Q: What is the target, and where does the binder sit?

A: It is a DUF739 family protein from Selenomonas, possibly just one domain. The binder, an antibody Fv, covers a site formed by loops and helices. Every structure and outcome here is computed, and none is measured.

Q: The target sequence is: MKLVSFSYDKLRGKIREVFGTQDRFAEALGMSKSTLSQKLNNSSEFTQQEMMDSMRLLKQSLTQLDEYFFTPEVRKTE

The starting Fv is: VH: DVQLQESGPGLVKPSQSLSLTCSVTGYSITSGNYWSWIRQFPGNKLEWMGYIYFMGNAVFNPSLKSRFSITRDTSKNQFFLKLNSVTTEDTATYYCTRLIPGKFILDFWGQGTSVTVSS VL: DIQLTQTTSSLSASLGDRVTISCRASQDLYDVLNWYQQKPDGTVKLLIYYSDKLFSGVPSRFTASGSGRDYSLAISNLEQEDIATYFCQQSLKPPYTFGGGTKLEIK

A model of the two together, with the target as the first chain:
């Protein structure tokens, strides 16, 4: 059975708004650029602490966390 | 709709390993939620044991140290608890639960299975 | 580890009453505090999440409030089915922890 993928489009948009670049956001999280890229591409998963730290750094309510990190990716042509 | 059911032995001898199964129906364990084990000691104290992430990584309560592991069999829609080197202090009712990761809530619980550790 | 204290271990009330159950955390939870009901048969259900949000299917006579370290659950118009033990639980960070529980009895 295929694992679900998540869309990080909302997260990417907010990162650009607040930090300008993903590299600056990765630095603020204490995470390497490549590690963040792997998570945003569904190659590895965010930990709870990483997601909560992200919400704090982006100044977003924890009640919106699922919109940023758990939006299922819409498949092409489907 | 979603149902979780624990199964396994009710009696385990000290120093042995405890193995429990959680069978999930009505929801695929690969659909993006986390899967968790909770135990309740005599006297009603609840202890969170850990959860397994969507991609198979796990987070454990440090109180269990290296004795505890969670694994899964996605083809059977099951996940498992293994607790090594048990003592009488591991006597408890064991619950499996679904954790909704965006809200970090335990929204469905199994019925619980009683495990006694005794010689 | 974050400790949660429910100072009242049991309480007794009459049908139709309103009761309040308290939970105090050892540190600020930023509202990431949930409430669970455990029936006498062992069945556990989520009632409240994120301090004051009512979970789907839970009767509106359950309400909750709190912030920082101090949280409470209120049950209005007590019914026989409310006989249970009520636990607070923090999900701010692992290890998740529970309060000691408050057993509600109807006299």
């Amino acid at each position: 059975m295929k694992l679900v993928s998540f869309s990080y489009d909302k997260l990417r948009g907010k990162i650009r708004e607040v930090f300008g670049t993903q590299d600056r956001f990765a630095e603020a999280l204490g995470m390497s650029k490549s590690t963040l890229s792997q998570k945003l591409n569904n190659s590895s998963e965010f930990t709870q602490q990483e997601m909560m730290d992200s919400m704090r750094l982006l100044k977003q309510s924890l009640t919106q966390l699922d919109e940023y990190f758990f939006t299922p990716e819409v498949r092409k042509t489907e | 709709d979603v149902q979780l059911q624990e199964s396994g032995p009710g009696l385990v001898k000290p120093s042995q390993s405890l193995s429990l199964t959680c069978s999930v129906t009505g929801y695929s364990i690969t659909s993006g939620n986390y899967w968790s084990w909770i135990r309740q000691f005599p006297g009603n104290k609840l202890e969170w044991m850990g959860y397994i992430y969507f991609m198979g990584n796990a987070v454990f309560n440090p109180s269990l140290k290296s004795r505890f592991s969670i694994t899964r069999d996605t083809s059977k829609n099951q996940f498992f608890l293994k607790l090594n080197s048990v003592t009488t202090e591991d006597t408890a009712t064991y619950y499996c639960t679904r954790l909704i990761p965006g809200k970090f809530i335990l929204d469905f619980w199994g019925q619980g299975t009683s495990v006694t550790v005794s010689s | 580890d974050i400790q949660l204290t429910q100072t009242t271990s049991s309480l007794s009330a009459s049908l139709g009453d309103r009761v309040t159950i308290s939970c105090r955390a050892s540190q600020d939870l930023y509202d990431v505090l949930n409430w669970y009901q455990q029936k006498p048969d062992g069945t556990v259900k989520l009632l409240i999440y994120y301090s004051d949000k009512l979970f789907s299917g839970v009767p509106s006579r359950f309400t909750a409030s709190g912030s920082g370290r101090d949280y409470s659950l209120a049950i209005s118009n007590l019914e026989q089915e409310d006989i249970a033990t009520y636990f607070c639980q923090q999900s701010l960070k692992p290890p998740y922890t529970f309060g000691g529980g408050t057993k509600l009895e109807i006299k």

With residues numbered sequentially along each chain, how do they meet?

A: Heavy-chain CDR-H2 lies against the target loop around E45, while CDR-H3 reaches target L65, D66 and F70. Light-chain CDR-L3 hydrogen-bonds to target Q48, and CDR-L2 touches target L62 and T63. Each trial is compared with the best design so far, the template. From here on, residues without a chain label belong to the target.

Q: Is predicted binding worse than the template's after heavy-chain G32D and Y53L with light-chain V32G and S91Y?

A: Yes, far worse. Heavy-chain Y53 originally rests against E45 and T47, light-chain S91 bonds to Q48 through its backbone, and the other mutated sites only graze the target. The variant has no reliable pose, and no single mutation can be blamed.

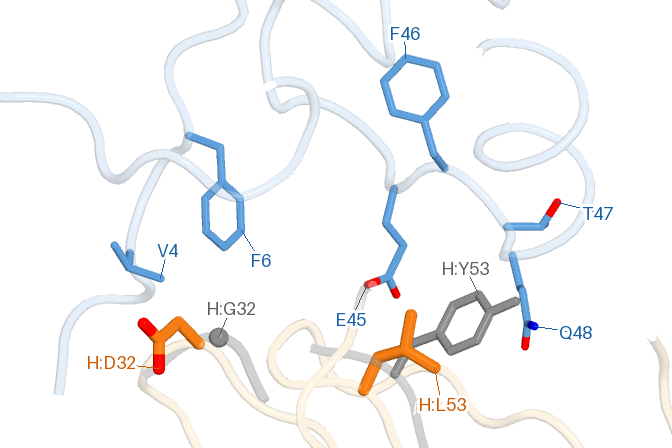
Heavy-chain Y53L and G32D overlaid on the template's pose near V4, F6, E45 and T47, with old side chains gray, new ones orange and target residues blue. Throughout, dashed lines are the polar contacts of just the one model drawn; the description keeps to bonds found in a majority of the models.

Q: Does light-chain L92E improve predicted binding?

A: No, it declines sharply. The leucine's backbone hydrogen-bonds to Q48, whereas the glutamate variant cannot be placed with confidence. Glutamate has the same backbone, so the trouble may be the cost of shielding its charge from water.

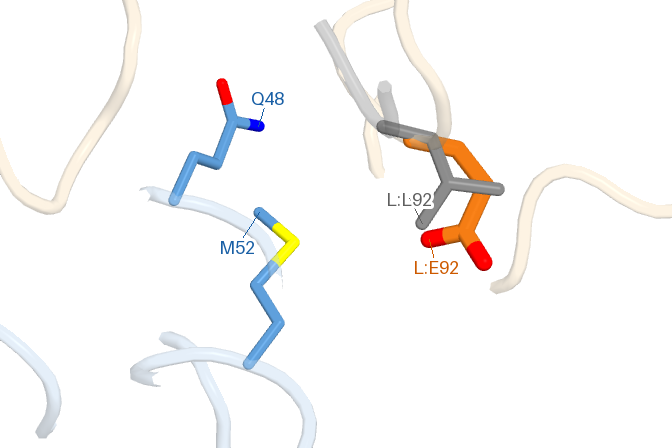
Light-chain L92E overlaid on the template's pose beside Q48 and M52.

Q: Which is predicted to bind more strongly, the template or heavy-chain Y53F, P101S and F104S with light-chain S91R?

A: The template, by a wide margin. Its heavy-chain P101 meets F70, and heavy-chain F104 nestles against Q48, M51, M52 and L65. The variant's pose is uncertain. Serines probably cover this largely nonpolar patch poorly, though the mutations beside E45 and Q48 could also contribute.

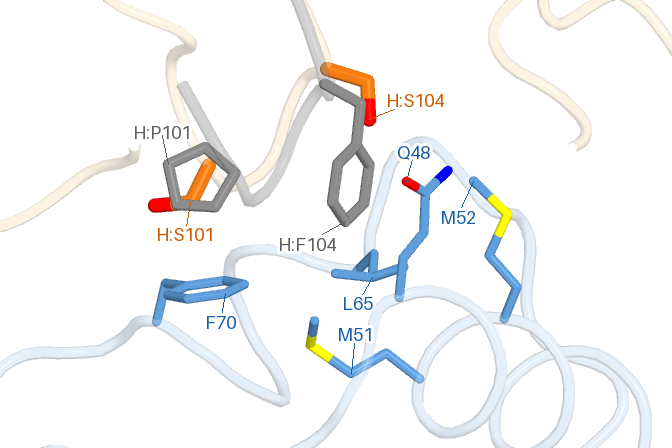
Heavy-chain P101S and F104S overlaid on the template's pose near M51, M52, L65 and F70.

Q: Is heavy-chain T30D enhancing, neutral or detrimental for predicted affinity?

A: Neutral. This CDR-H1 threonine leans on L3, while aspartate only brushes V4, suggesting that the L3 contact contributes little.

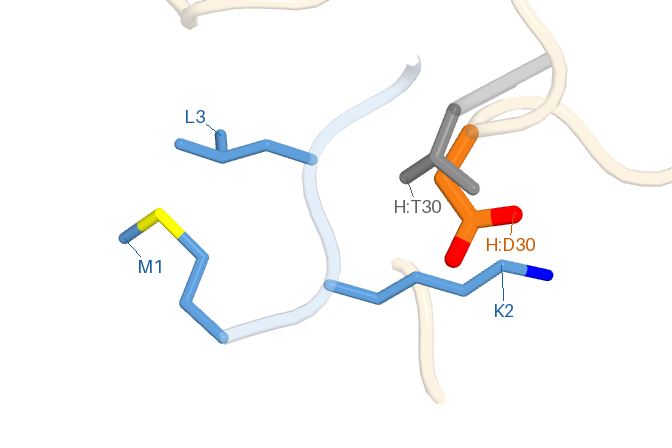
Heavy-chain T30D beside M1, K2 and L3.

Q: Is the Fv expected to bind worse after light-chain Y96I?

A: Yes, worse. Tyrosine both lies against Q48 and hydrogen-bonds to it. Isoleucine, shorter and without a hydroxyl, makes no lasting contact. Light-chain L92 gains contact with M52 but loses its Q48 bond, and heavy-chain F104 leaves M51. The tyrosine seems to organize its neighbors too.

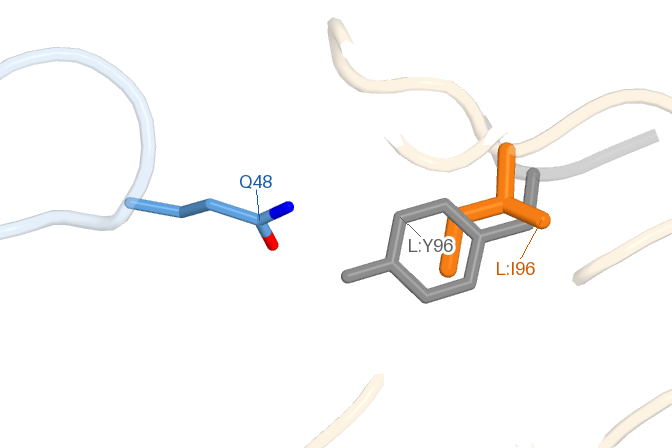
Light-chain Y96I beside Q48.

Q: Does heavy-chain S28I improve modelled binding?

A: No, it is on a par. Serine just grazes M1 and isoleucine finds no steady partner, so the added nonpolar surface apparently goes unused.

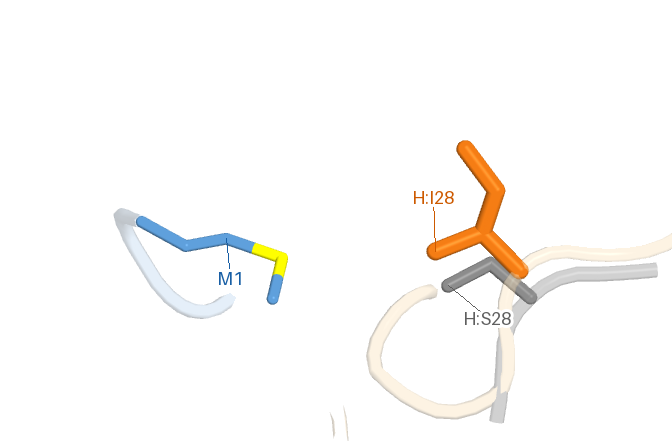
Heavy-chain S28I near M1.

Q: How does heavy-chain Y53N, F54A, M55Q and K103Y, taken together, rank against the template?

A: The template is predicted to bind much more strongly. Its CDR-H2 residues here cover V4, F6, N42, S44, E45 and T47, and heavy-chain K103 forms a salt bridge with D66. The variant has no dependable pose. Losing both nonpolar bulk and the positive charge could explain this, but their shares are unknown.

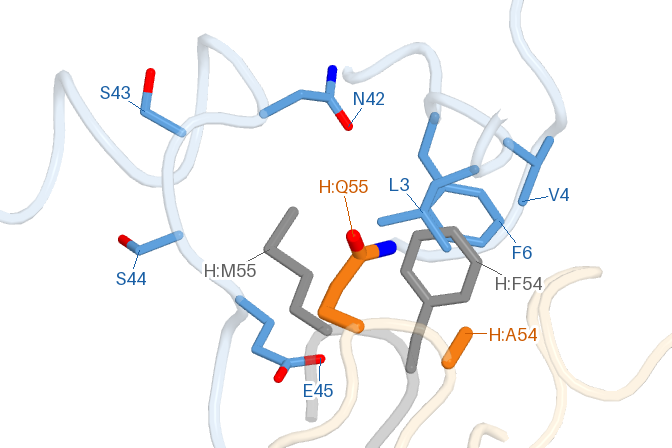
Heavy-chain M55Q and F54A overlaid on the template's pose near V4, F6, S44 and E45.

Q: How would you classify the predicted effect of heavy-chain M55R?

A: Neutral. Methionine lies along N42, S44 and E45, with a backbone hydrogen bond to E45. Arginine keeps only E45 as a partner and trades that bond for a salt bridge. The gain and losses may cancel.

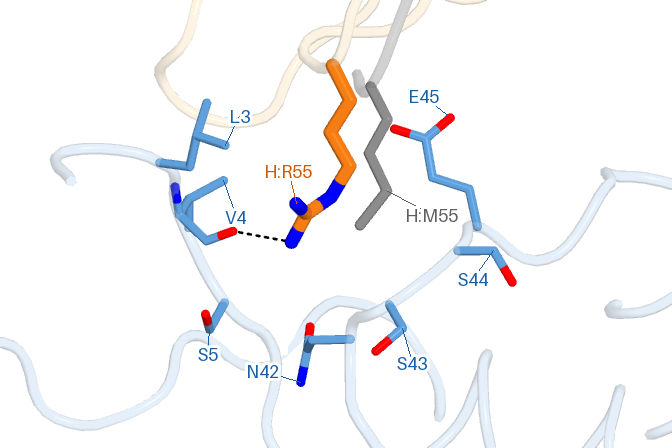
Heavy-chain M55R near N42, S44 and E45.

Q: Does heavy-chain Y34D make a worse binder in the predictions?

A: Yes, much worse. This CDR-H1 tyrosine only skims F46, M51 and F70. Aspartate holds no contact, the pose shifts, and heavy-chain M55 loses S44. A negative charge may be unwelcome so near these nonpolar residues.

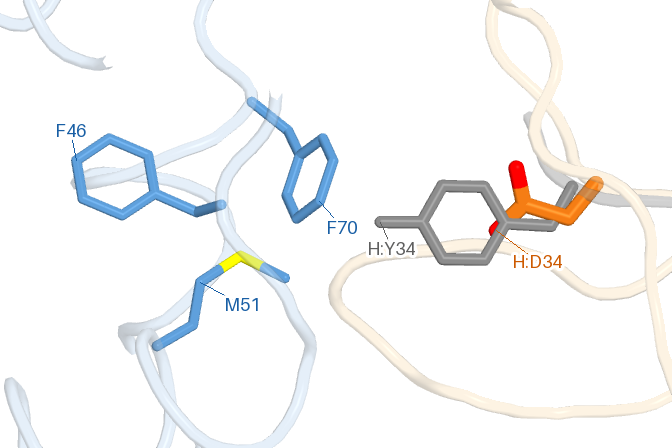
Heavy-chain Y34D near F46, M51 and F70.

Q: Does predicted binding improve with heavy-chain Y53N and P101R plus light-chain S91T and L92Q?

A: No, it declines. Both light-chain positions keep their backbone bonds to Q48, and the arginine still meets F70. However, asparagine loses the tyrosine's T47 contact and hardly reaches E45, while heavy-chain M55 leaves S44. Looser CDR-H2 packing is a plausible cause, though it is not isolated.

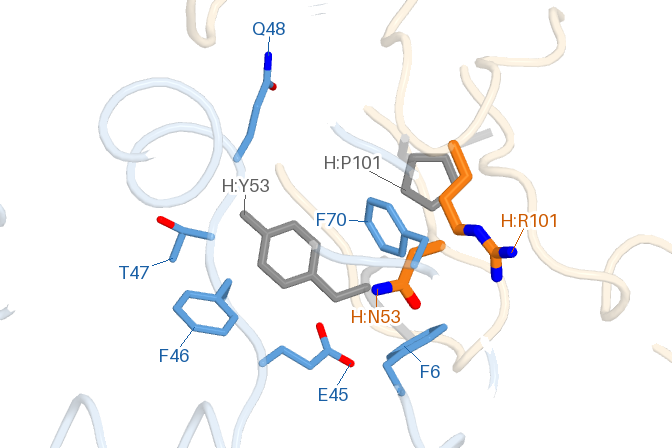
Heavy-chain Y53N and P101R near E45, T47 and F70.

Q: Which is expected to bind more strongly, heavy-chain F54L or the template?

A: The variant appears stronger and becomes the template. Leucine keeps the F6 contact and the backbone bond to E45 but gives up V4, and heavy-chain N57 loses its E45 hydrogen bond. These contacts do not explain the gain; a smaller nonpolar side chain may simply fit more easily.

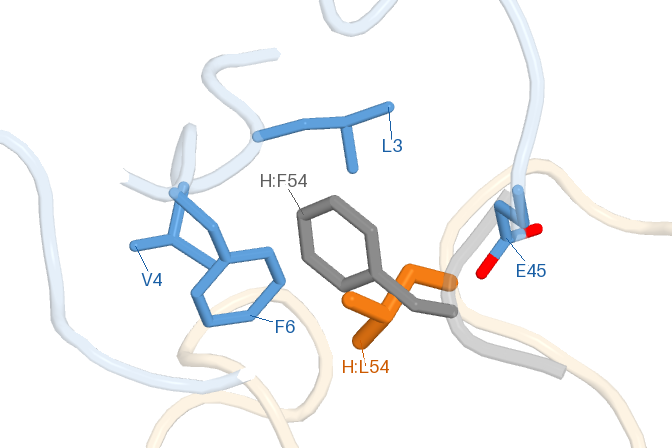
Heavy-chain F54L near V4, F6 and E45.

Q: How would you classify heavy-chain Y53R, M55L and F104L with light-chain P94H?

A: Enhancing, by prediction, and all four carry into the new template. Heavy-chain R53 lies against E45 as the tyrosine did, now with a complementary charge. Heavy-chain L55 keeps S44 and E45 but drops S43, and heavy-chain L104 keeps Q48 and L65 but drops M51 and M52. Light-chain H94, like the proline, only brushes Q48. Heavy-chain G102 gains a backbone-to-backbone hydrogen bond with D66, perhaps because CDR-H3 settles differently. The credit belongs to the set.

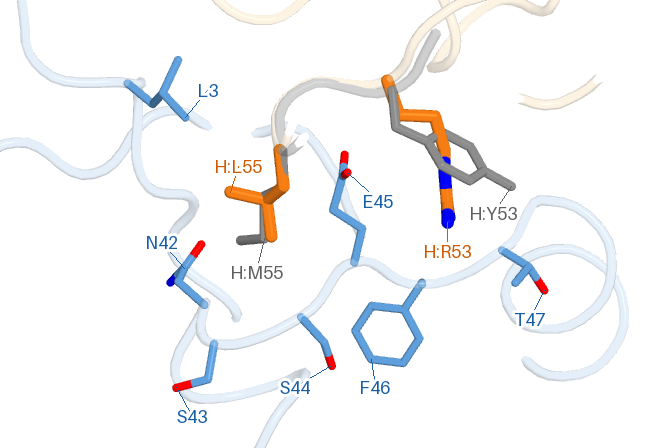
Heavy-chain M55L and Y53R near S43, S44, E45 and T47.

Q: Is predicted binding worse after heavy-chain G32I, R53Y, L54T and G102Y?

A: Yes, worse, despite new contacts. Heavy-chain I32 presses against V4 and F6, heavy-chain Y53 adds T47 and a bond to the Q48 backbone, and heavy-chain Y102 covers L65, D66 and F70. Heavy-chain T54 bonds to E45 but leaves F6. Gone are the glycine's backbone bond to D66, the heavy-chain K103 salt bridge, and the Q48 bonds from light-chain S91 and L92. The added bulk may displace polar anchors worth more than the new packing.

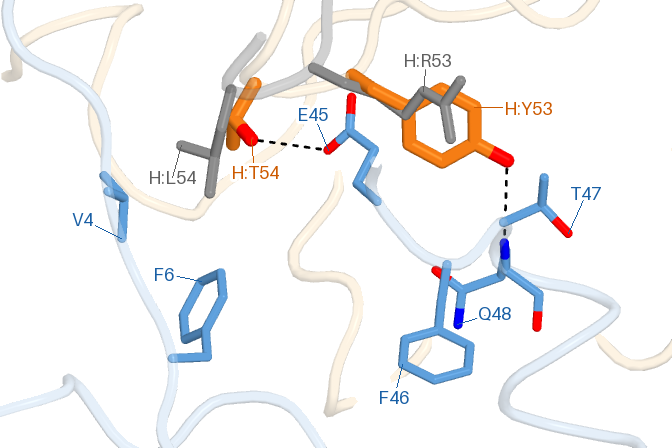
Heavy-chain R53Y and L54T near F6, E45, T47 and Q48.

Q: Does light-chain S91T improve expected binding?

A: No, it is on a par. The backbone bond to Q48 survives the extra methyl group. Light-chain H94 also gains a hydrogen bond to Q48, without evident benefit.

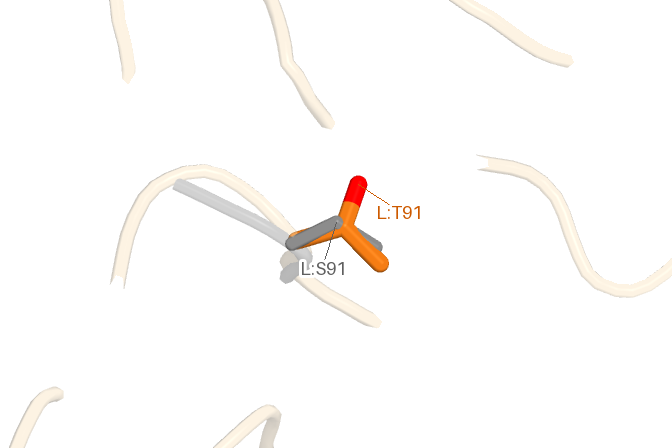
Light-chain S91T, with no target residue close enough to be drawn.

Q: Which is predicted to bind more strongly, heavy-chain L55E or the template?

A: Neither; they look equivalent. Glutamate keeps the leucine's contacts, reaches K2 and bonds to the E45 backbone. Heavy-chain Y34 and R53 also gain bonds to E45, including a salt bridge from the arginine. Repulsion between the new glutamate and E45 may offset these gains.

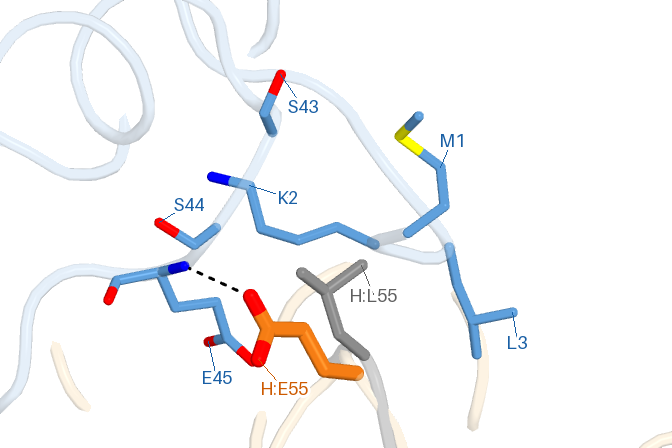
Heavy-chain L55E near K2, S44 and E45.

Q: How would you classify the predicted effect of heavy-chain Y34S?

A: Neutral. The tyrosine's faint contacts with E45, F46 and F70 vanish, while heavy-chain R53 gains a salt bridge to E45 and light-chain H94 a bond to Q48. The ring looks dispensable, which suggests that charge was aspartate's problem here, although that trial uses an earlier template.

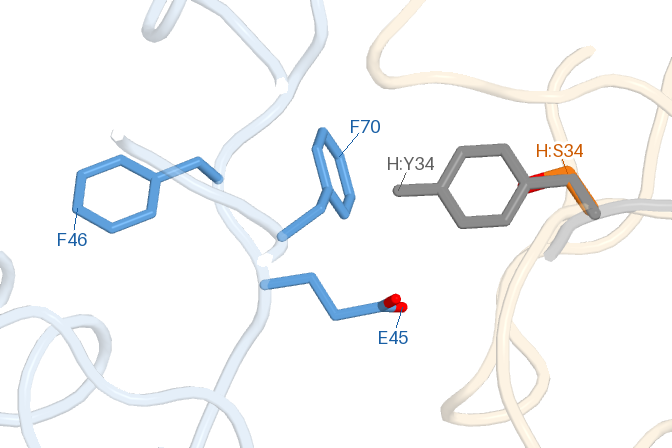
Heavy-chain Y34S near E45, F46 and F70.

Q: Which design is best overall?

A: The one carrying heavy-chain Y53R, F54L, M55L and F104L with light-chain P94H. It is predicted to bind far better than the start, with a confidently modelled interface.

Its sequence is: VH: DVQLQESGPGLVKPSQSLSLTCSVTGYSITSGNYWSWIRQFPGNKLEWMGYIRLLGNAVFNPSLKSRFSITRDTSKNQFFLKLNSVTTEDTATYYCTRLIPGKLILDFWGQGTSVTVSS VL: DIQLTQTTSSLSASLGDRVTISCRASQDLYDVLNWYQQKPDGTVKLLIYYSDKLFSGVPSRFTASGSGRDYSLAISNLEQEDIATYFCQQSLKHPYTFGGGTKLEIK

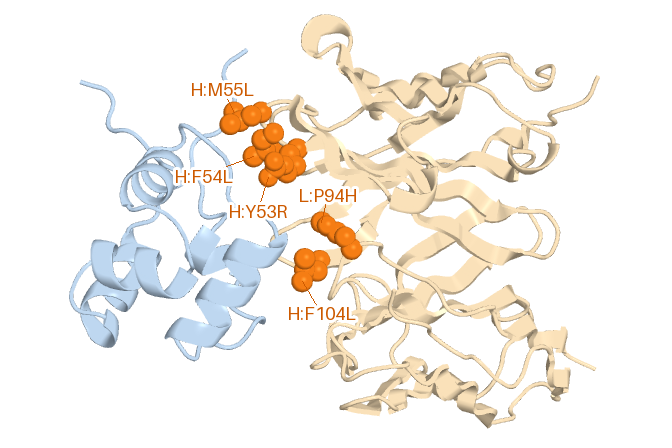
The final complex, with the target pale blue, the binder pale orange and side chains that differ from the start as orange spheres.

Q: What does this target want from a binder?

A: The predictions favor keeping polar anchors at E45, Q48 and D66. At E45, heavy-chain 54 and 55 supply backbone bonds, with arginine alongside at heavy-chain 53. At Q48, light-chain 96 favors tyrosine over isoleucine, while light-chain 91 and 92 bond through their backbones, with serine or threonine suiting the former and leucine the latter. At D66, the best design uses lysine at heavy-chain 103 and glycine at heavy-chain 102.

Around these, the predictions favor moderate nonpolar packing: leucine at heavy-chain 54 against F6 and, as part of the combined mutations, leucine at heavy-chain 104 against L65. Heavy-chain P101 covers F70, and light-chain Y50 covers L62 and T63. Heavy-chain 28, 30 and 55 tolerate the single mutations tried.

They disfavor aspartate at heavy-chain 34, glutamate at light-chain 92, and combinations that strip the nonpolar contacts or add bulk at the expense of the Q48 and D66 bonds.